# Minibinder design against a Streptomyces STAS domain-containing protein

The target was a STAS domain-containing protein from Streptomyces, possibly a single domain of it: MTPSSPDPLTIIVTTPRSDTVEVRLDGEMDDETSYEVVDTVRQLLRVHRGVSRLELHCGPAMTGDSTGLAALLIIRRLAEADDVRLILTGRHPLTGEGGPG

The starting binder was: GPEYLPNALRRFDVEIDGVKVRIAAAPHEGPNRFAIYINLNPDDPDDGPFLHSKEGYSKEKALELAEEIKRNPSLDTLLRIIKPPFKFGPPPQ

Predicted complex (target, then binder):
């Protein structure tokens, strides 16, 4: 029996506003996919130098391992170094008409 | 809005690899079950805990783990304590 292969991680990038890049993640962040996410964020911040917000949306069933946690810390540092506010979402905005408050 | 994880036993900020994160030991999925929560952006009032341990612990164990993180706040400590797989997003209600 081979070890369980990680599901492919889907990475979807959007620019919902001129000051914002959104990265939507679906699947698992493990030792194979985490580097891809970090590299994607690094490149996005280099290309989108005028943005003030990076929104990282994690789907409701998304899970991760120790490499995924390390990757998220790296992403936080990359954003901070460029004075970009990292917004971490993965909460179910199914009540979407404005959320809490 | 309301304080996220209002029933946390412990909540504190530490710096790990140059990043401020918030650690909380808080109720999770039933009576006398607790998890370790990690908020990767604690200074943002609209952002709650991002990750939590999938394993639930007793109250005493959760407090012990939180104190260990506070005593030695490092990525190695987090990885040793929060065993995969972990969940993203707010705790289940």
């Amino acid at each position: 029996m081979t070890p369980s292969s990680p599901d492919p991680l889907t990475i979807i990038v959007t620019t919902p506003r001129s000051d914002t890049v959104e990265v939507r993640l679906d699947g698992e962040m493990d030792d194979e996919t985490s580097y891809e996410v970090v590299d994607t964020v690094r490149q996005l911040l280099r290309v989108h130098r005028g943005v003030s917000r990076l929104e990282l949306h994690c789907g409701p069933a998304m899970t991760g391992d120790s490499t995924g946690l390390a990757a998220l810390l790296i992403i936080r540092r990359l954003a901070e170094a460029d004075d970009v506010r990292l917004i971490l979402t993965g909460r179910h905005p199914l009540t979407g008409e404005g959320g809490p408050g | 809005g309301p304080e996220y994880l209002p029933n946390a036993l412990r909540r504190f900020d530490v710096e790990i690899d140059g990043v401020k994160v918030r650690i909380a030991a808080a109720p999770h999925e039933g009576p006398n079950r607790f998890a370790i929560y990690i908020n990767l952006n604690p200074d943002d009032p609209d952002d709650g805990p991002f990750l939590h341990s999938k394993e639930g612990y007793s109250k005493e164990k959760a407090l012990e783990l939180a104190e260990e993180i506070k005593r030695n706040p490092s990525l190695d400590t987090l990885l040793r304590i929060i065993k995969p797989p972990f969940k993203f997003g707010p705790p289940p209600q």

All structures were computed rather than measured, as were the outcomes, which came from comparing the modelled interfaces.

1. D17Q+D47S scored above the starting design and became the incumbent. Binder loop residue 17 kept its backbone hydrogen bond to target Arg77 and, as glutamine, added one from its side chain. In another binder loop, Asp47 had only grazed target Leu88, while Ser47 lay lightly against Leu86, Ile87 and Leu88. Elsewhere, binder Asp46 gained a salt bridge to target Arg53, and binder Pro90 and Pro92 met target Gly90 and Leu94, respectively. Either change could have supplied the benefit.

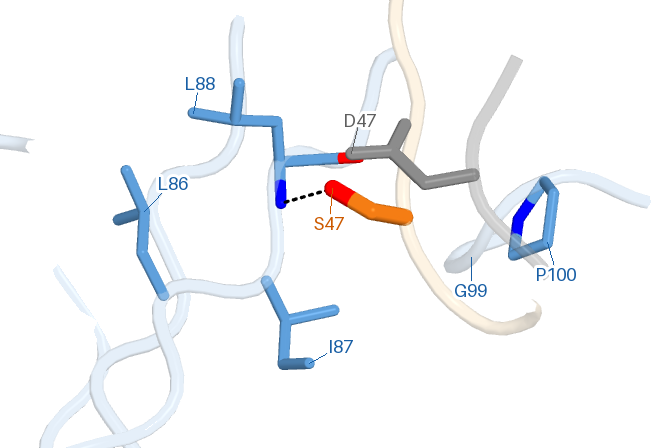
D47S near target Leu86, Ile87 and Leu88, with the old side chain in gray, the new one in orange and target residues in blue. Each close-up shows one of several predicted models, with close polar atoms joined by dashes; the text counts only contacts that most of the models share.

2. With D46E+L78E, predicted binding was greatly reduced. In the incumbent, binder Asp46 formed salt bridges with target Arg53 and Arg85, and Leu78, in the binder's second helix, rested on target Leu69. The variant could not be placed reliably, so its contacts were unknown. Putting a charge against a leucine seemed the likelier problem, although this pair alone could not show that.

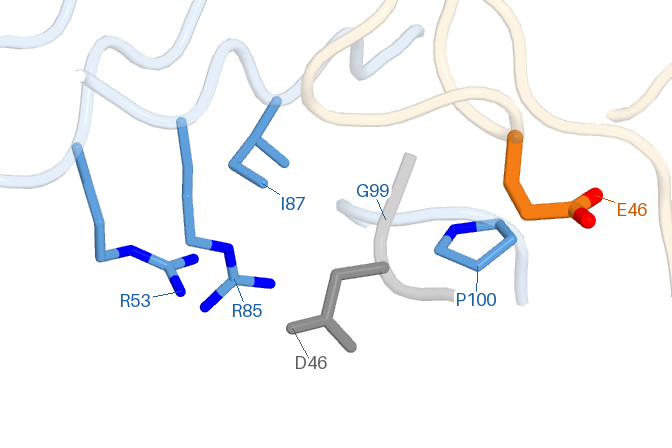
D46E, laid onto the earlier design's pose, near target Arg53, Arg85 and Ile87.

3. V19N was computed to be strongly unfavorable. Val19, on the binder's second strand, lay against Arg76 and Arg77 of the target helix. Asn19 retained both contacts and also reached target Leu73, so touching more residues did not help. The site probably preferred a nonpolar group against the hydrocarbon stems of the arginines, where an amide would shed water without gaining a hydrogen bond.

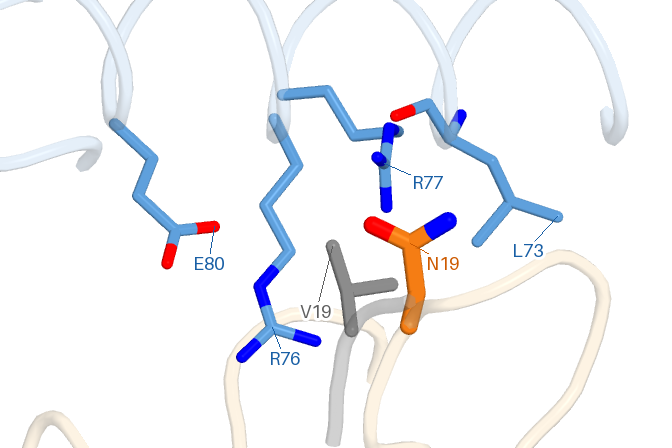
V19N beside target Leu73, Arg76, Arg77 and Glu80.

4. D46Q scored below the incumbent. The salt bridges from this binder loop position to target Arg53 and Arg85 gave way to a hydrogen bond with Arg53. The pose shifted, and binder Pro92 left target Leu94. A neutral amide was apparently a poor substitute for a negative charge beside these arginines.

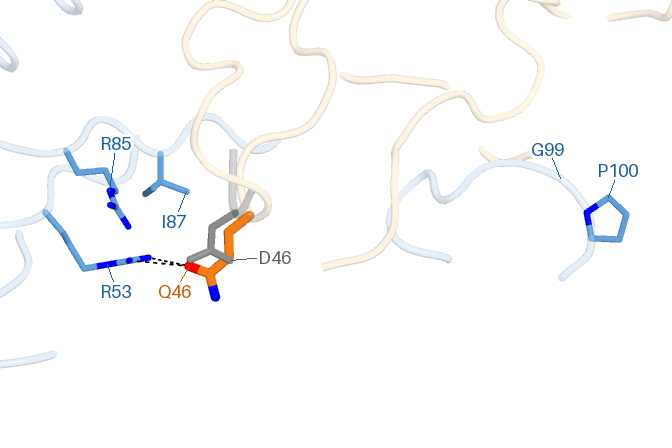
D46Q with target Arg53, Arg85 and Ile87.

5. S47Y+P84R gave a much poorer predicted binder. Binder Ser47 had skimmed the target strand from Leu86 to Leu88, and binder loop residue Pro84 had rested on target Asp65. No dependable arrangement emerged for the variant. Tyrosine may have been too bulky, or losing the proline may have loosened its loop, but there were no new contacts to judge by.

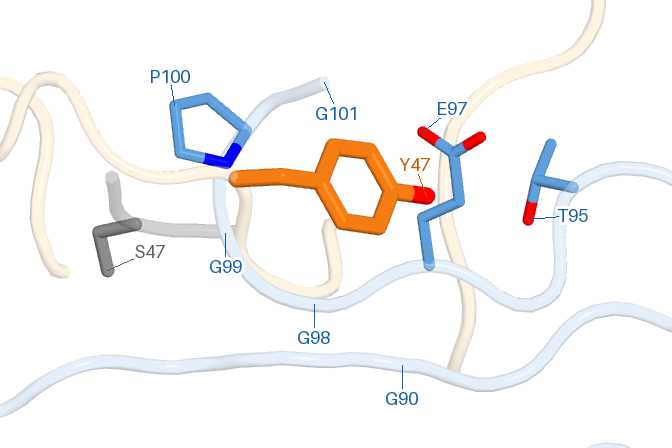
S47Y, superimposed on the earlier design's pose, with target Gly90, Thr95, Glu97 and Pro100.

6. D44Q was predicted to be very harmful. Binder loop residue Asp44 had formed a salt bridge with target Arg85, whereas Gln44 merely leaned on it. As the pose shifted, binder Leu40 traded target Leu88 for Leu69, binder Asp46 lost its bridge to target Arg53, and binder Phe88 left target Cys58. The charge pair probably helped to position the binder as a whole.

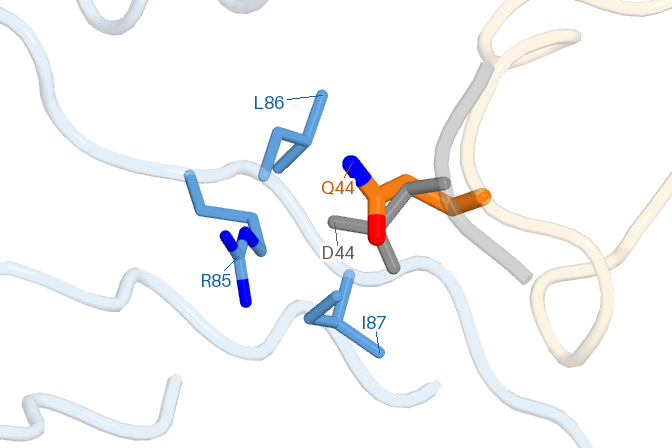
D44Q next to target Arg85, Leu86 and Ile87.

7. G48N+P90A improved predicted binding, and both changes were carried forward. Binder loop residue Gly48 had hardly met target Leu88. Asn48 paired with it backbone to backbone and also hydrogen-bonded to the backbone of target Gly90. Binder Pro90 had sat against that glycine, while Ala90 only brushed target Gly90, Arg91 and His92. Binder Leu40 and Ser47 gained packing with target Leu69 and Leu88, respectively, though the Arg53 bridge and the Leu94 contact on the target were lost. The new hydrogen bonds were a plausible cause, but neither change was isolated.

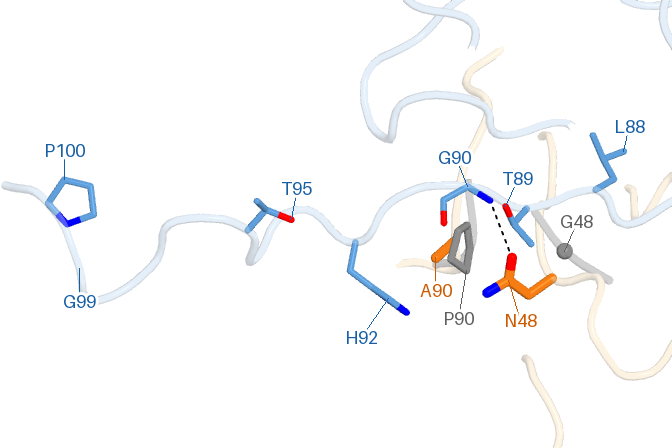
G48N and P90A around target Leu88, Thr89, Gly90 and His92.

8. P49L was predicted to be helpful and gave the new incumbent. Pro49, on the binder's fourth strand, had made no consistent contact with the target. Leu49 nestled against target Cys58, Leu88 and Thr89 and formed a backbone hydrogen bond with Leu88. Proline lacks a backbone NH, so leucine may have helped both by allowing strand pairing and by covering a nonpolar patch. Binder Phe88 gave up target Cys58, while binder Ala90 gained a backbone bond with target Arg91.

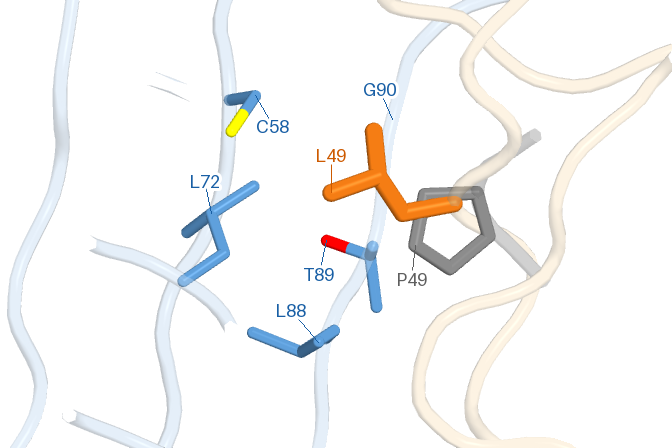
P49L among target Cys58, Leu72, Leu88 and Thr89.

9. N48G+F88P scored far below the incumbent, and its placement on the target was uncertain. Binder Asn48 had bonded to target Leu88 and Gly90. Phe88, on the binder's fifth strand, had contacted target Met29, Met62, Thr63, Gly64 and Leu72 and paired with the Met62 backbone. Proline offers neither an aromatic ring nor a backbone donor, and glycine removes the asparagine's amide, so both changes could have contributed.

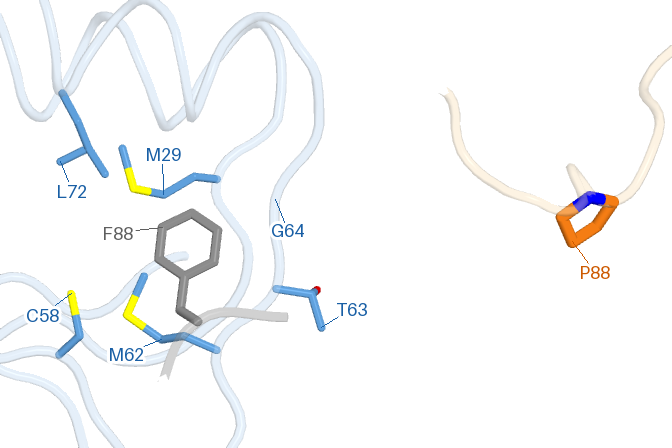
F88P, overlaid on the earlier design's pose, with target Met29, Met62, Thr63, Gly64 and Leu72.

10. I16V+D46E left predicted binding essentially unchanged, and the incumbent stayed. On the binder's first strand, Ile16 and Val16 alike made only glancing contact with target Leu73. Binder Glu46 kept the salt bridge to target Arg85, added one to Arg53 and touched Ile87. Binder Gln17 also reached target Leu73, but binder Leu40 lost target Leu69 and Leu73, and binder Leu51 lost target Leu72. The gains and losses may have cancelled.

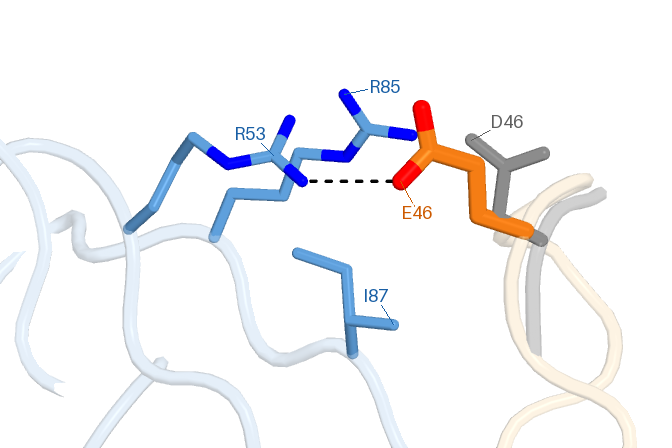
D46E alongside target Arg53, Arg85 and Ile87.

11. Q17D, a return to the starting residue, was predicted to be harmless but was not adopted. By this stage binder Gln17 held target Arg77 only through a backbone hydrogen bond, which Asp17 also made. Glutamine was therefore dispensable in this incumbent, whatever it had contributed in the first variant.

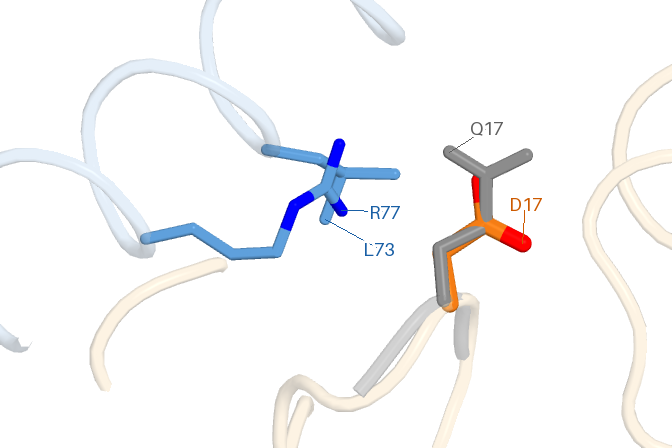
Q17D near target Leu73 and Arg77.

12. F86Q sharply reduced predicted binding. Binder loop residue Phe86 had paired with the backbone of target Gly64 while lying against Asp65 and Leu69. Gln86 preserved only the backbone bond. Binder Phe88 also lost target Met29, and binder Ala90 came away from target Arg91. The large nonpolar ring probably seated this whole stretch of the binder in a way that a flexible, polar side chain could not.

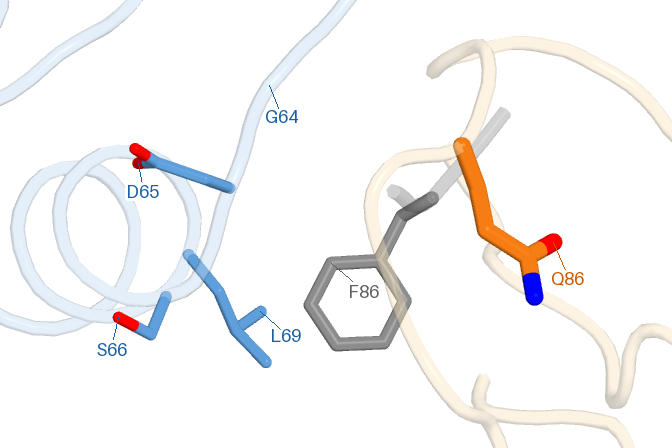
F86Q with target Gly64, Asp65, Ser66 and Leu69.

13. V19I+L49F was computed to be unfavorable. Binder Ile19 extended the valine's contact with target Arg76 to Leu73 and Arg77. Binder Phe49 kept the leucine's interactions and added target Leu72. However, binder Leu51 lost that same Leu72, and binder Ala90 lost its hold on target Arg91. One or both of the larger side chains may have displaced neighbors that already fitted well.

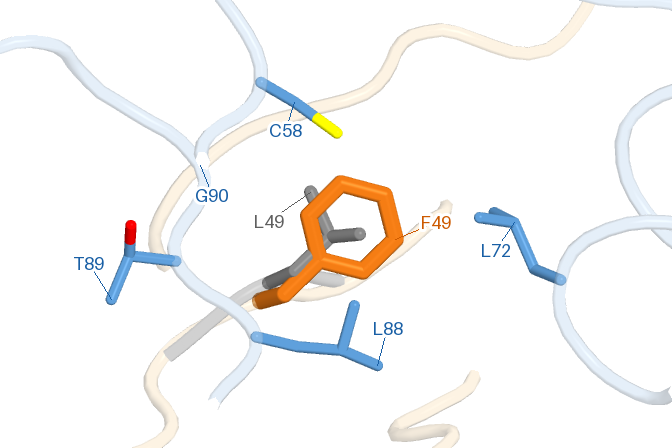
L49F amid target Cys58, Leu72, Leu88 and Thr89.

14. Q17K+P85K made a poorer predicted binder. Binder Lys17 kept the backbone bond to target Arg77 and added packing with Leu73. Binder loop residue Pro85 had scarcely touched target Gly64, whereas Lys85 formed a salt bridge with target Glu28, and neighboring binder Pro84 lost target Asp65. A floppier loop, or a positive charge near target Arg77, might have outweighed the new bridge.

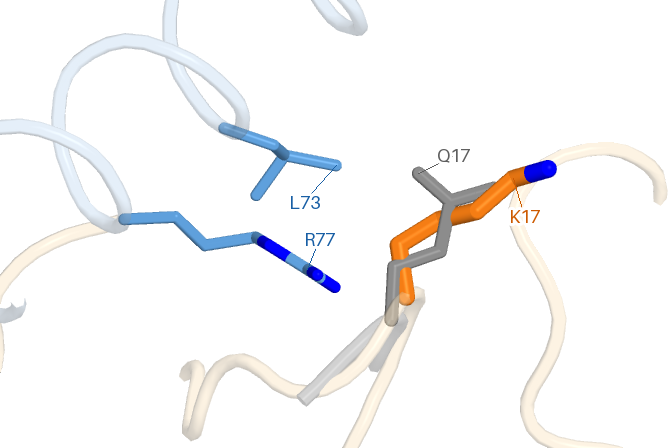
Q17K beside target Leu73 and Arg77.

15. L40F+L49Y was predicted to be highly harmful. In the binder loop, Phe40 matched the leucine's contacts with target Leu69, Leu72, Leu73 and Arg76. Binder Tyr49 still touched target Cys58, Leu88 and Thr89 and reached Gly90, but no longer paired with the Leu88 backbone. The backbone bond between binder Ala90 and target Arg91 also went, as did some packing by binder Asn41 and Leu51. Extra bulk at either site may have pried the backbones apart.

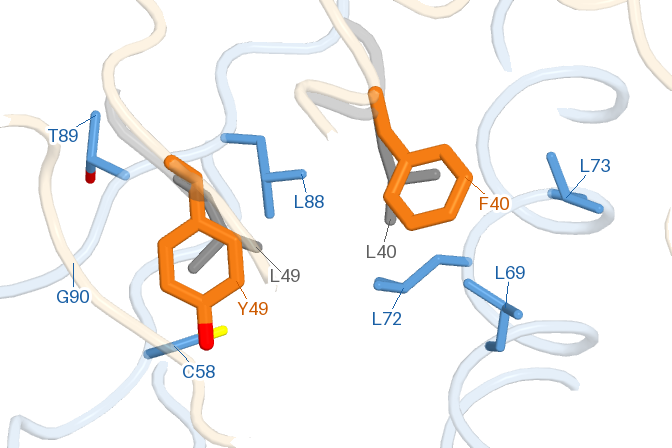
L40F and L49Y with target Cys58, Leu69, Leu72, Leu73 and Leu88.

16. D46E alone scored about level with the incumbent and was not kept. Binder Glu46 again retained target Arg85 and added the Arg53 bridge and Ile87 contact, while binder Ala90 lost its backbone bond to target Arg91. Set beside the glutamine of variant 4, this suggested that charge mattered more than length here. It also pointed to L78E as the trouble in variant 2, although that variant had a different parent.

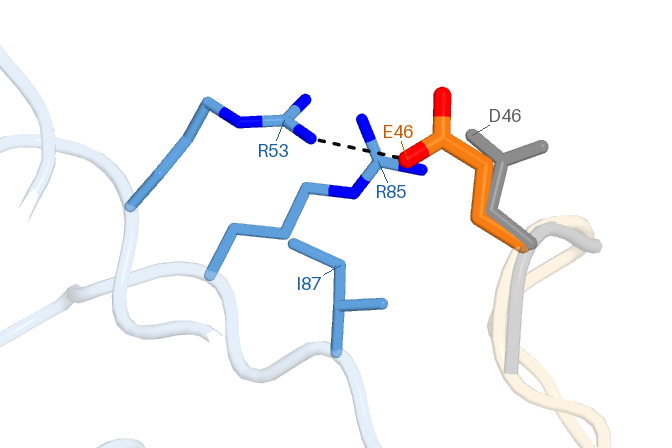
D46E shown with target Arg53, Arg85 and Ile87.

17. For L49T+G89H, predicted binding fell steeply. Binder Thr49 touched target Leu88 and hydrogen-bonded to its backbone, but lacked the leucine's backbone pairing and its contacts with target Cys58 and Thr89. On the binder's fifth strand, Gly89 had grazed target Gly90 and Arg91, and His89 only grazed Glu97. Binder Lys20 lost its bond to target Arg76, and binder Leu40 slipped off target Leu69 and Leu73. Threonine was probably too small and polar, though the histidine may have shared the blame.

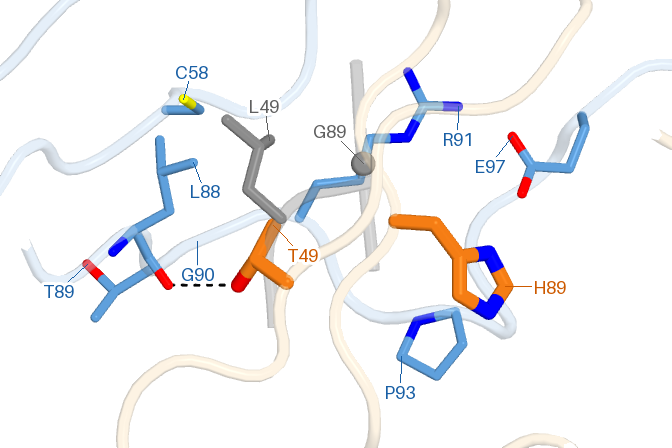
L49T and G89H near target Cys58, Leu88, Thr89, Arg91 and Glu97.

The best design was variant 8, which carried D17Q+D47S+G48N+P49L+P90A and was a far better predicted binder than the start: GPEYLPNALRRFDVEIQGVKVRIAAAPHEGPNRFAIYINLNPDDPDSNLFLHSKEGYSKEKALELAEEIKRNPSLDTLLRIIKPPFKFGAPPQ

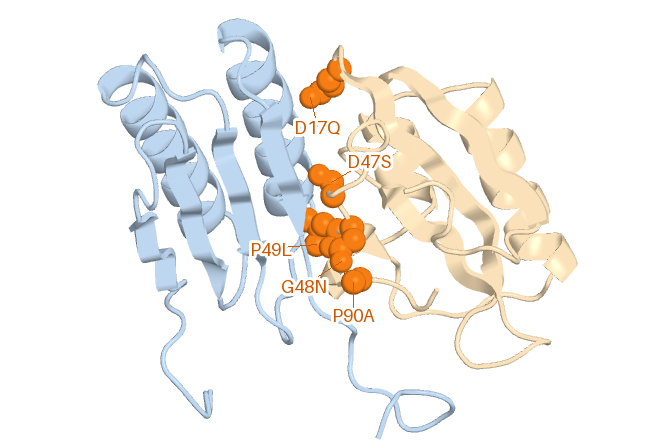
The whole final complex, with the target in pale blue, the binder in pale orange and the side chains that differ from the start as orange spheres.

The predictions favored a binder that covered the target's nonpolar surface and paired with the backbone beside it. Binder Leu40, Leu51, Leu75 and Leu78 together covered target Leu69, Leu72 and Leu73. Aromatic binder Phe86 and Phe88 combined packing with backbone bonds to target Gly64 and Met62, and binder Asn48 and Leu49 paired with target Leu88. Single changes gave the clearest support to phenylalanine at binder position 86, leucine at 49, a small nonpolar valine at 19, and negative charges at 44 and 46 facing target Arg85. Binder position 46 accepted either acid, and position 17 either glutamine or aspartate.

The predictions disfavored neutralizing those acids or putting polar amides at binder positions 19 and 86. Less directly, paired changes argued against a charge at binder position 78, proline at 88, replacing the prolines at 84 and 85, and aromatic residues or threonine in place of Leu49. Extra contacts did not improve predicted binding when they cost the backbone bonds to target Leu88 or Arg91.